Biochemist: The target is the chaperone modulator CbpM from Bacteroidota: MNQDELVALKILCTHYEVDMSFFSRLHELDLIEIYTEKQVDYVHRDKVGDIERMIRLHMELDINHEGIDTIFNLLDKIDRLESEVTSMRNKLRRYEEDL

The starting minibinder is: SMSKEEVKKVVMLLYFIMSKGLLKNEYLVVPFAAEKALKNGEPLSPEIERKFKEVYEKFLPYGEEHAEDYERFKKRRR

Predicted starting complex, target first:
């Protein structure tokens, strides 16, 4: 495992001014994956953008963990629908070009 | 020195870079610290200001090369 790809949760707590309990609750809801090595908790750097959004929703809008879960489920649904629309548009263009 | 509007634009770019997993660990605090300073009407610390300029210069071309994706990111961040 490449350490440049991991971010310690304690660093995020310090930088973004949130408690470790915030992350524990997100983990319980399966919103984030936490990797523990030698009693240090980490997240993957690729997920920090999503984690920052979760922190902002909590800190700026006072949205609780269940609300964050709902928001991310809706965002996932939007992503799936947009992908489906893109796929349909691409198929339509190919059909028109083959004429 | 950068105006408040210019700082806001750079902060948004850095959050975009963060969303792509491209913002290295030592810079993760930078957009948050800059945004907080803007909200409080405070100047950036010298250390944060230096890092802010470094990552802005490095990633400005990335925002230009990926402009369509960046515009979608900005719309969803609201």
């Amino acid at each position: 495992m490449n350490q440049d790809e991991l971010v310690a949760l304690k660093i995020l707590c310090t930088h973004y001014e949130v408690d470790m309990s915030f992350f524990s609750r997100l983990h319980e809801l399966d919103l984030i994956e936490i990797y523990t090595e030698k009693q240090v908790d980490y997240v993957h750097r690729d997920k920090v953008g999503d984690i920052e959004r979760m922190i902002r929703l909590h800190m700026e809008l006072d949205i609780n963990h269940e609300g964050i879960d709902t928001i991310f489920n809706l965002l996932d649904k939007i992503d799936r629908l947009e992908s489906e629309v893109t796929s349909m548009r691409n198929k339509l263009r190919r059909y028109e070009e083959d004429l | 020195s950068m105006s408040k509007e210019e700082v806001k634009k750079v902060v948004m770019l850095l959050y975009f870079i963060m969303s792509k997993g491209l913002l290295k660990n030592e810079y993760l605090v930078v957009p948050f610290a800059a945004e907080k300073a803007l909200k409080n009407g405070e100047p950036l610390s010298p250390e944060i200001e230096r890092k802010f300029k470094e990552v802005y210069e490095k990633f400005l071309p990335y925002g230009e090369e990926h402009a369509e994706d960046y515009e979608r990111f900005k719309k969803r961040r609201r």

Structural biologist: All structures and binding changes here are computed by a model that judges predicted interfaces, and none is measured.

Biochemist: What does editing the binder's Arg50 to Lys do to binding?

Structural biologist: Nothing notable is predicted. Neither side chain makes a lasting contact with the target from this spot in the third helix, and the positive charge is kept. The starting design stays.

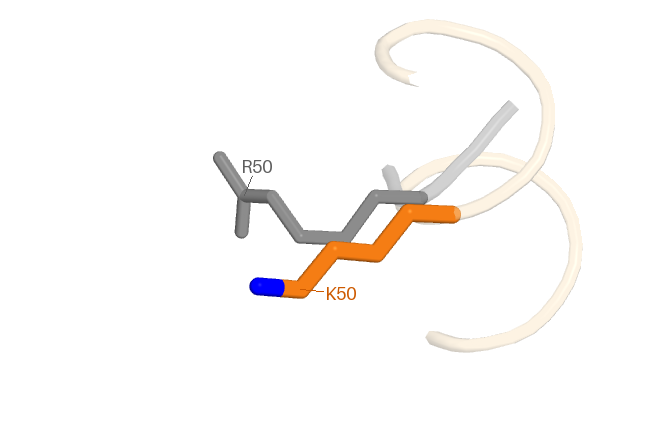
Binder Arg50 to Lys, with no target residue near enough to draw; close-ups show the old side chain gray, the new one orange and target residues blue. Dashes in these pictures mark polar contacts in a single prediction; the text counts only contacts that most of the models share.

Biochemist: What does Asn25 to Gln do to the strength of the complex?

Structural biologist: It weakens the modelled complex greatly. Asn25, in the second helix, hydrogen-bonds to the backbone of target Leu6, in a strand. With Gln, the model cannot place the binder reliably. The longer amide may not fit as the binder currently sits.

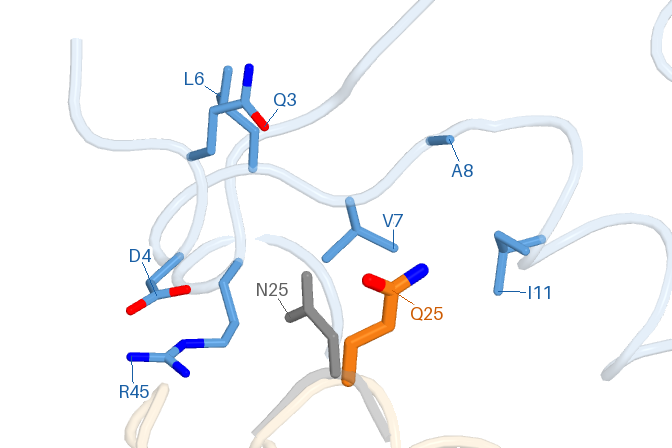
Binder Asn25 to Gln, with target Leu6, Val7, Ala8 and Ile11.

Biochemist: Would the Phe32 to Leu variant outcompete the starting design?

Structural biologist: No, it is predicted to lose badly. Phe32, also in the second helix, rests against target His15 and Tyr16, and Leu leaves the binder's position uncertain. A flat ring probably covers those aromatic neighbours better than a smaller, branched side chain.

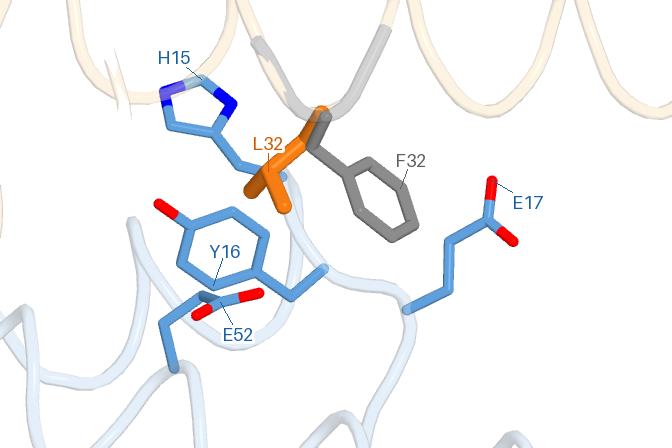
Binder Phe32 to Leu, with target His15 and Tyr16.

Biochemist: How does Met18 to Gln affect binding?

Structural biologist: Predicted binding holds steady. From the first helix, Met18 lies against target Val48, Gly49 and Glu52. Gln keeps the first two and trades the third for a hydrogen bond to target Tyr16, while binder Arg78 nears the like-charged target Arg56. Gains and losses may cancel, and Met stays.

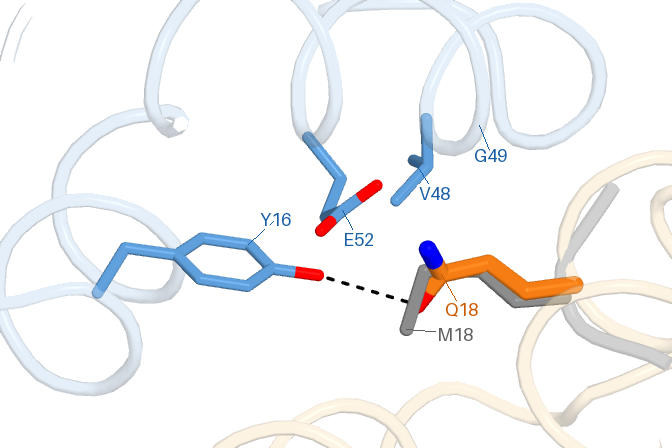
Binder Met18 to Gln, with target Tyr16, Val48, Gly49 and Glu52.

Biochemist: What happens to the strength of the complex with Ser19 to Thr?

Structural biologist: It drops sharply in the model. Ser19, in the first helix, only grazes target Asp46 and Gly49, yet Thr yields no trustworthy binding arrangement. There may be no room for its extra methyl group, and its branching also suits helices poorly.

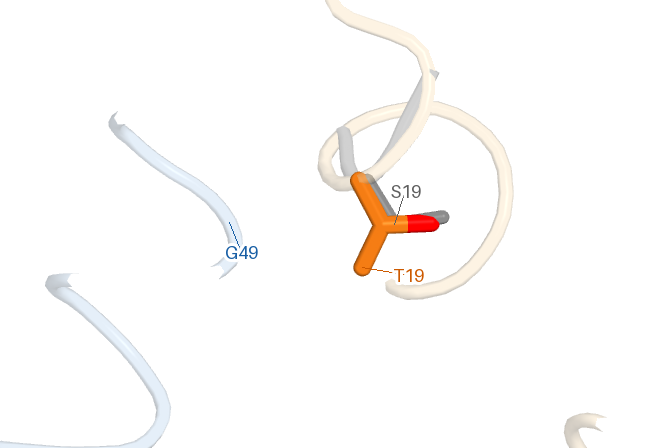
Binder Ser19 to Thr, with target Gly49.

Biochemist: Would Arg76 to Tyr outcompete the starting design?

Structural biologist: Yes, the prediction suggests it would. Arg76, in the fourth helix, forms salt bridges with target Asp79 and Glu82. Tyr instead lies against target Ile78 and Glu82, hydrogen-bonds to Glu82, and makes a backbone hydrogen bond with target Arg53. Binder Arg72 picks up a bridge to Asp79, so the ring seems to add packing while a neighbour supplies the charge. This becomes the best design so far.

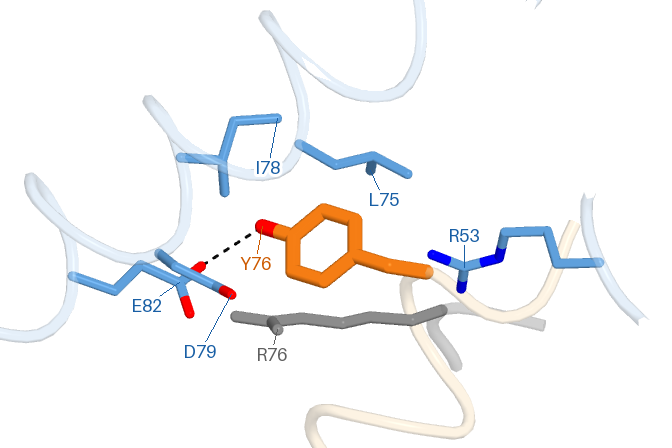
Binder Arg76 to Tyr, with target Arg53, Ile78, Asp79 and Glu82.

Biochemist: What does Val11 to Leu do to binding?

Structural biologist: It weakens predicted binding. Neither residue holds a target contact from this first-helix position. However, binder Leu28 loses its backbone hydrogen bond with target Tyr16 and its contact with target Val48, and binder Arg72 loses a bridge to target Glu82. The larger side chain may shift the binder's helices, so Val stays.

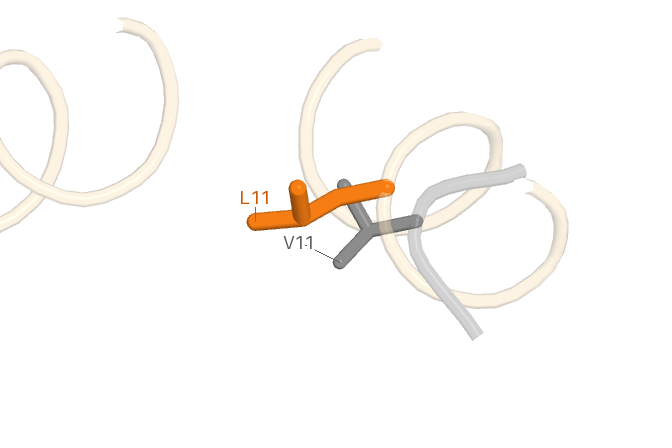
Binder Val11 to Leu, with no target residue in range.

Biochemist: What does Ala67 to Pro do to the strength of the complex?

Structural biologist: Nothing notable, by the model. This fourth-helix position engages no target residue either way. Around target Arg56, binder Glu35 gains a salt bridge, binder Lys39 brings a like charge close, and binder Arg77 loses a backbone hydrogen bond. These may offset one another, and the edit is not kept.

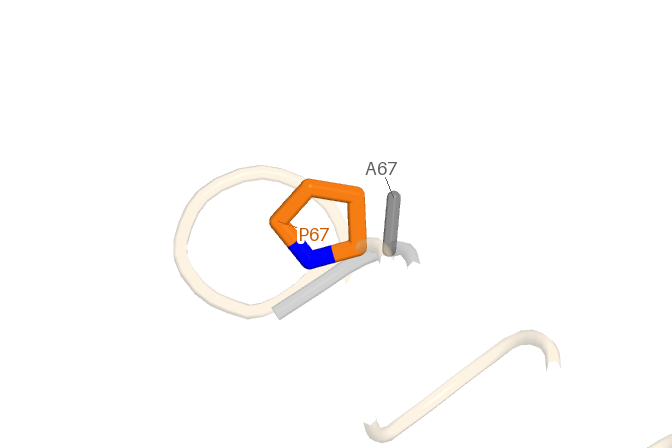
Binder Ala67 to Pro, with no target residue close by.

Biochemist: Would Ser1 to Gly outcompete the best design so far?

Structural biologist: No, it is expected to lose. The binder's first residue has no stable target contact as Ser or Gly. Again binder Glu35 gains a bridge to target Arg56 and binder Arg77 loses its backbone bond there. Those shifts also accompanied an even result, so the contacts don't explain this loss.

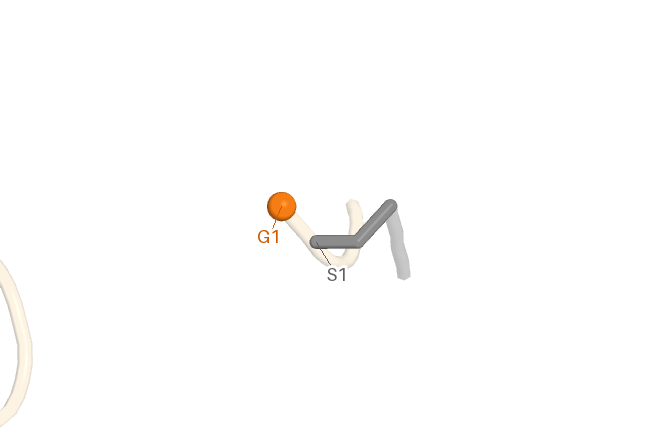
Binder Ser1 to Gly, with no target residue in range.

Biochemist: What is the effect of Pro31 to Met on binding?

Structural biologist: It strengthens predicted binding, though neither residue contacts the target steadily. Binder Phe32 now also reaches target Ile11 and Leu12, and binder Tyr15 hydrogen-bonds to target Tyr16. Meanwhile, binder Leu28 lets go of target Tyr16 and Val48, and binder Val29 leaves target His15. Proline lacks the backbone NH that a helix uses for hydrogen bonding, so replacing it may let the second helix settle differently. The best design so far now carries Met31 and Tyr76.

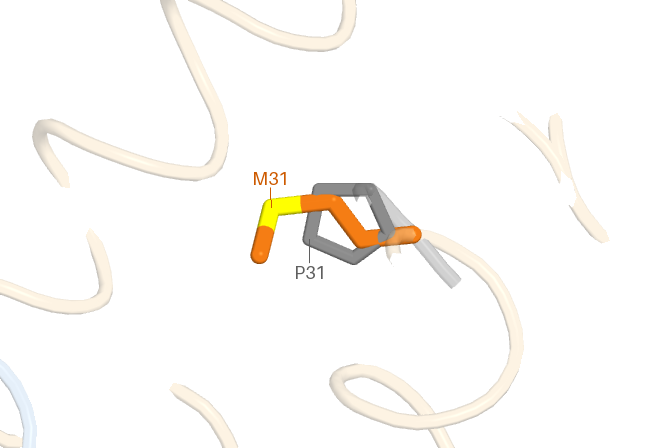
Binder Pro31 to Met, with no target residue near enough to draw.

Biochemist: On that background, what does Phe32 to Leu do to the strength of the complex?

Structural biologist: It greatly weakens the computed complex. Phe32 now spans target Ile11, Leu12, His15 and Tyr16, and with Leu no dependable placement emerges. Both backgrounds suggest that this patch needs more than a merely hydrophobic side chain, probably the ring's size and shape.

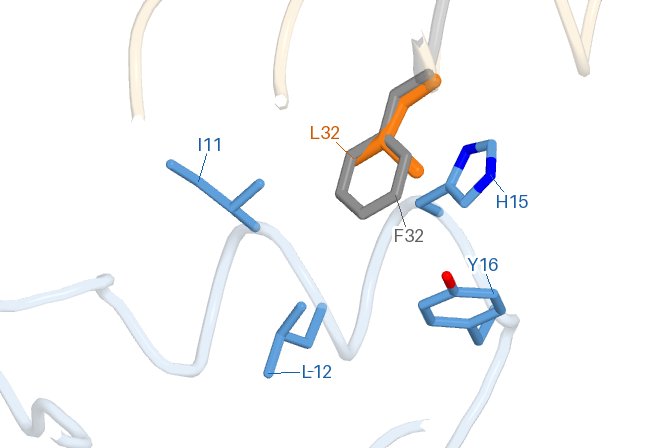
Binder Phe32 to Leu, with target Ile11, Leu12, His15 and Tyr16.

Biochemist: Would Asn25 to Gln outcompete the best design so far?

Structural biologist: Yes, by a wide predicted margin. Where Asn bonds to the backbone of target Leu6, Gln bonds to that of target Ala8 and nestles against target Val7 and Ile11. Binder Lys24 gains contacts with target Asp4 and Arg45, including a salt bridge to Asp4, although binder Met18 leaves target Gly49.

Biochemist: How does that square with the same edit in the starting design?

Structural biologist: Met31 and Tyr76 are present now. A repositioned second helix could give the longer amide room, but no variant separates the roles of those two edits. Gln25 joins them in the best design so far.

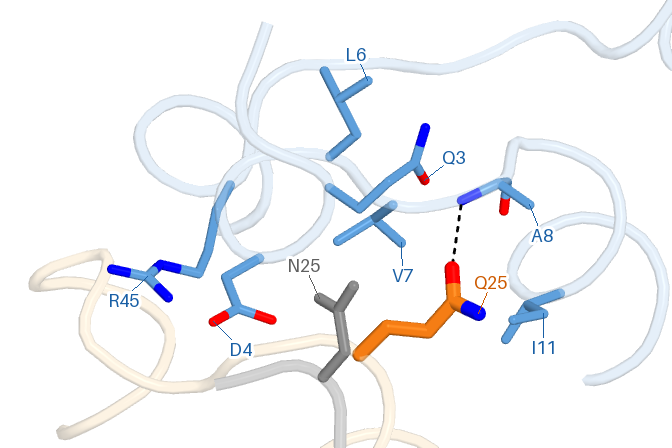
Binder Asn25 to Gln, with target Asp4, Leu6, Val7, Ala8, Ile11 and Arg45.

Biochemist: What does Leu28 to Phe do to binding?

Structural biologist: It weakens predicted binding severely. Leu28, in the second helix, touches target Val7, and Phe reaches target Val48 as well. But binder Lys24 loses its packing with target Arg45, binder Val29 with target Ile11, and binder Arg77 with target Arg56. The ring may act as a wedge, gaining locally while loosening the wider fit.

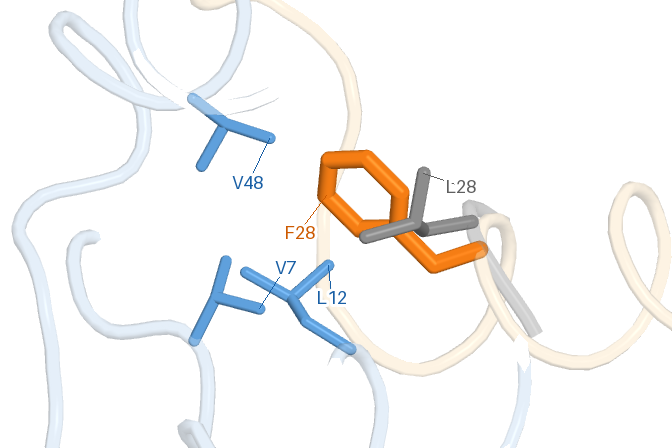
Binder Leu28 to Phe, with target Val7, Leu12 and Val48.

Biochemist: How does Gly21 to Asn change the strength of the complex?

Structural biologist: The modelled complex is much weaker. Gly21, in the loop between the first two helices, makes a backbone hydrogen bond with target Arg45. With Asn, the model finds no convincing fit. The loop may need glycine's flexibility, or the close approach that having no side chain allows.

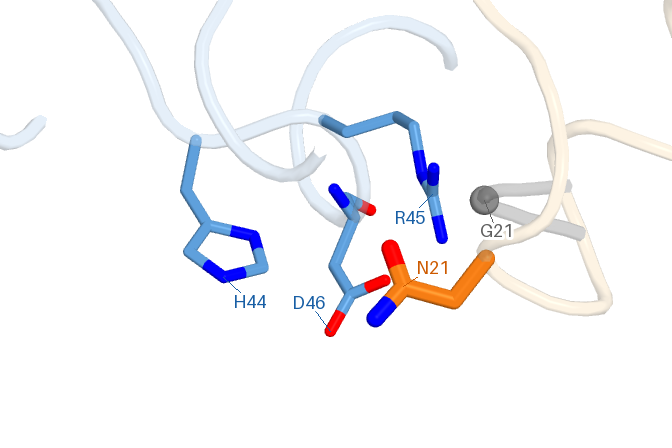
Binder Gly21 to Asn, with target His44, Arg45 and Asp46.

Biochemist: Would Ala67 to Pro outcompete the best design so far, now that it has Met31 and Gln25?

Structural biologist: No, it is predicted to fall far behind. Position 67 still has no lasting target contact, and the hydrogen bond from binder Tyr15 to target Tyr16 disappears. Proline might disturb the fourth helix, but it was tolerated earlier, and the contacts hardly explain so large a drop.

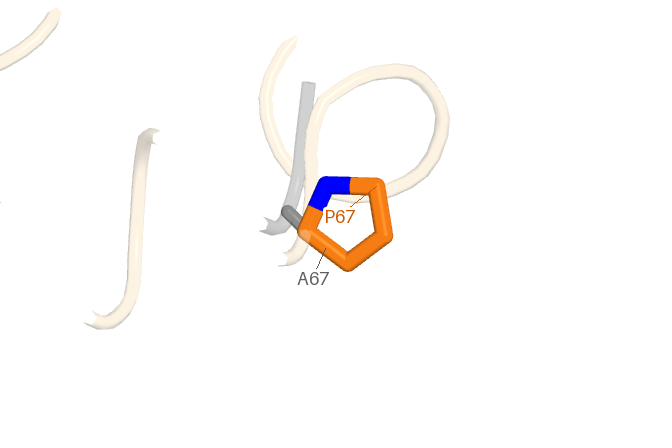
Binder Ala67 to Pro, with no target residue in range.

Biochemist: What does Leu22 to Tyr do to binding?

Structural biologist: Predicted binding falls steeply. Leu22, in the loop beside Gly21, has no persistent target contact, yet with Tyr the binder's placement becomes doubtful. A bulky, rigid ring may distort the loop that meets target Arg45.

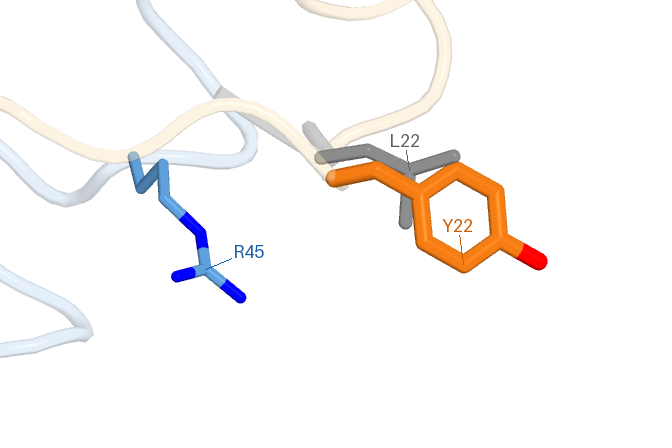
Binder Leu22 to Tyr, with target Arg45.

Biochemist: What does Arg77 to Gln do to the strength of the complex?

Structural biologist: It weakens the predicted complex a great deal. Arg77, in the binder's tail, forms a salt bridge with target Glu52 and lies along target Arg56 despite their like charges. Neutral Gln loses the bridge and only brushes Arg56. Binder Tyr15 also loses its bond to target Tyr16, and binder Lys24 its contact with target Arg45. Arginine's charge and reach apparently outweigh the repulsion.

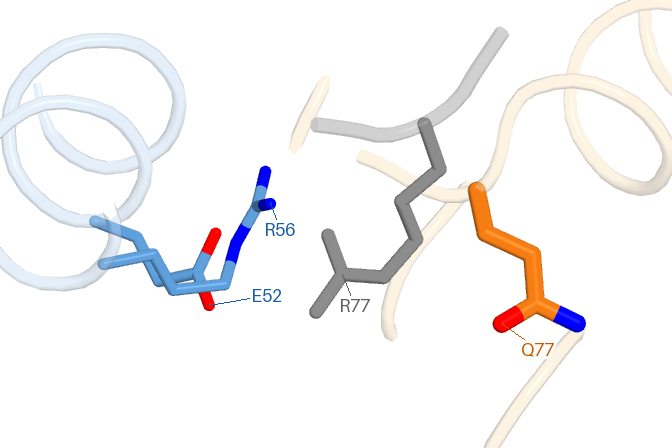
Binder Arg77 to Gln, with target Glu52 and Arg56.

Biochemist: Would Leu22 to Met outcompete the best design so far?

Structural biologist: Probably not, as they look evenly matched in the model. Neither residue keeps a target contact. Flexible, hydrophobic Met presumably fits the loop where Tyr does not, and Leu stays.

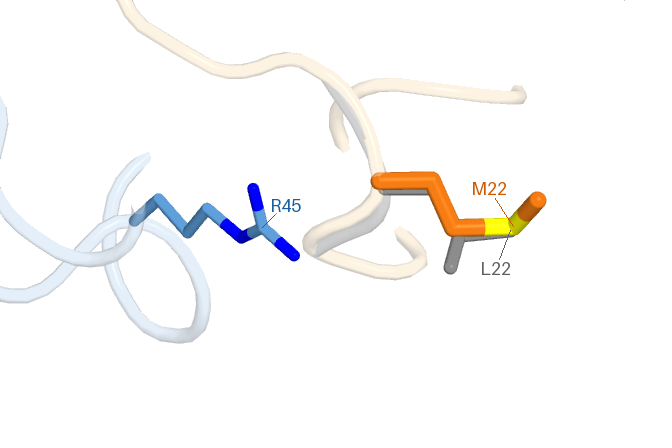
Binder Leu22 to Met, with target Arg45.

Biochemist: What does Arg78 to Gly do to binding?

Structural biologist: Computed binding is about the same. The binder's last residue only skims target Arg53, Arg56 and Leu61, and Gly still skims Arg56. Binder Lys24 loses its contact with target Arg45 at no evident cost. This arginine seems dispensable, unlike its neighbour, but the edit is not kept.

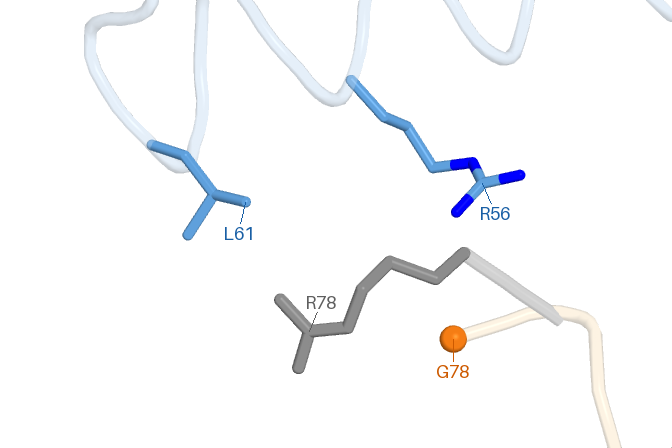
Binder Arg78 to Gly, with target Arg56 and Leu61.

Biochemist: Which design is best overall?

Structural biologist: The one with Arg76 to Tyr, Pro31 to Met and Asn25 to Gln. It is predicted to bind far better than the start, with a confidently modelled interface. Its sequence is: SMSKEEVKKVVMLLYFIMSKGLLKQEYLVVMFAAEKALKNGEPLSPEIERKFKEVYEKFLPYGEEHAEDYERFKKYRR

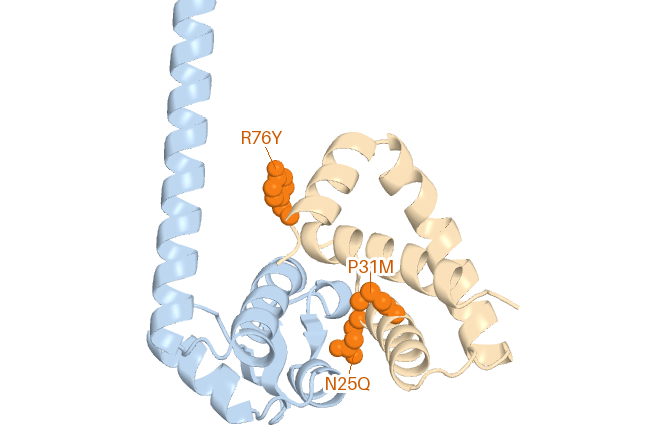
The whole final complex, with the target pale blue, the binder pale orange and the side chains that differ from the start as orange spheres.

Biochemist: What does this target want from a binder?

Structural biologist: The predictions favor a second helix fitted closely to the target's strand and neighbouring helix. That means an aromatic Phe32 over target Ile11, Leu12, His15 and Tyr16, a moderately sized Leu28 at target Val7, and Val29 at target Ile11. Gln25 bonds to the target's Ala8 backbone, but is favored only with Met31 and Tyr76 present. Tyr76 helps when introduced, though it is not among the final design's main contacts.

Elsewhere, they favor Gly21 beside target Arg45 and a long, positive Arg77 at target Glu52. Binder Lys24 pairs with target Asp4, binder Glu35 bonds to target His15, and binder Tyr15 bonds to target Tyr16, though none of these three binder positions is edited. Binder Met18 covers target Val48 and Glu52, and tolerates Gln in the starting design.

The predictions argue against extra bulk at binder positions 11, 19 and 21, rings at 22 and 28, proline at 31 or, in the final design, at 67, and giving up the ring at 32 or the charge at 77.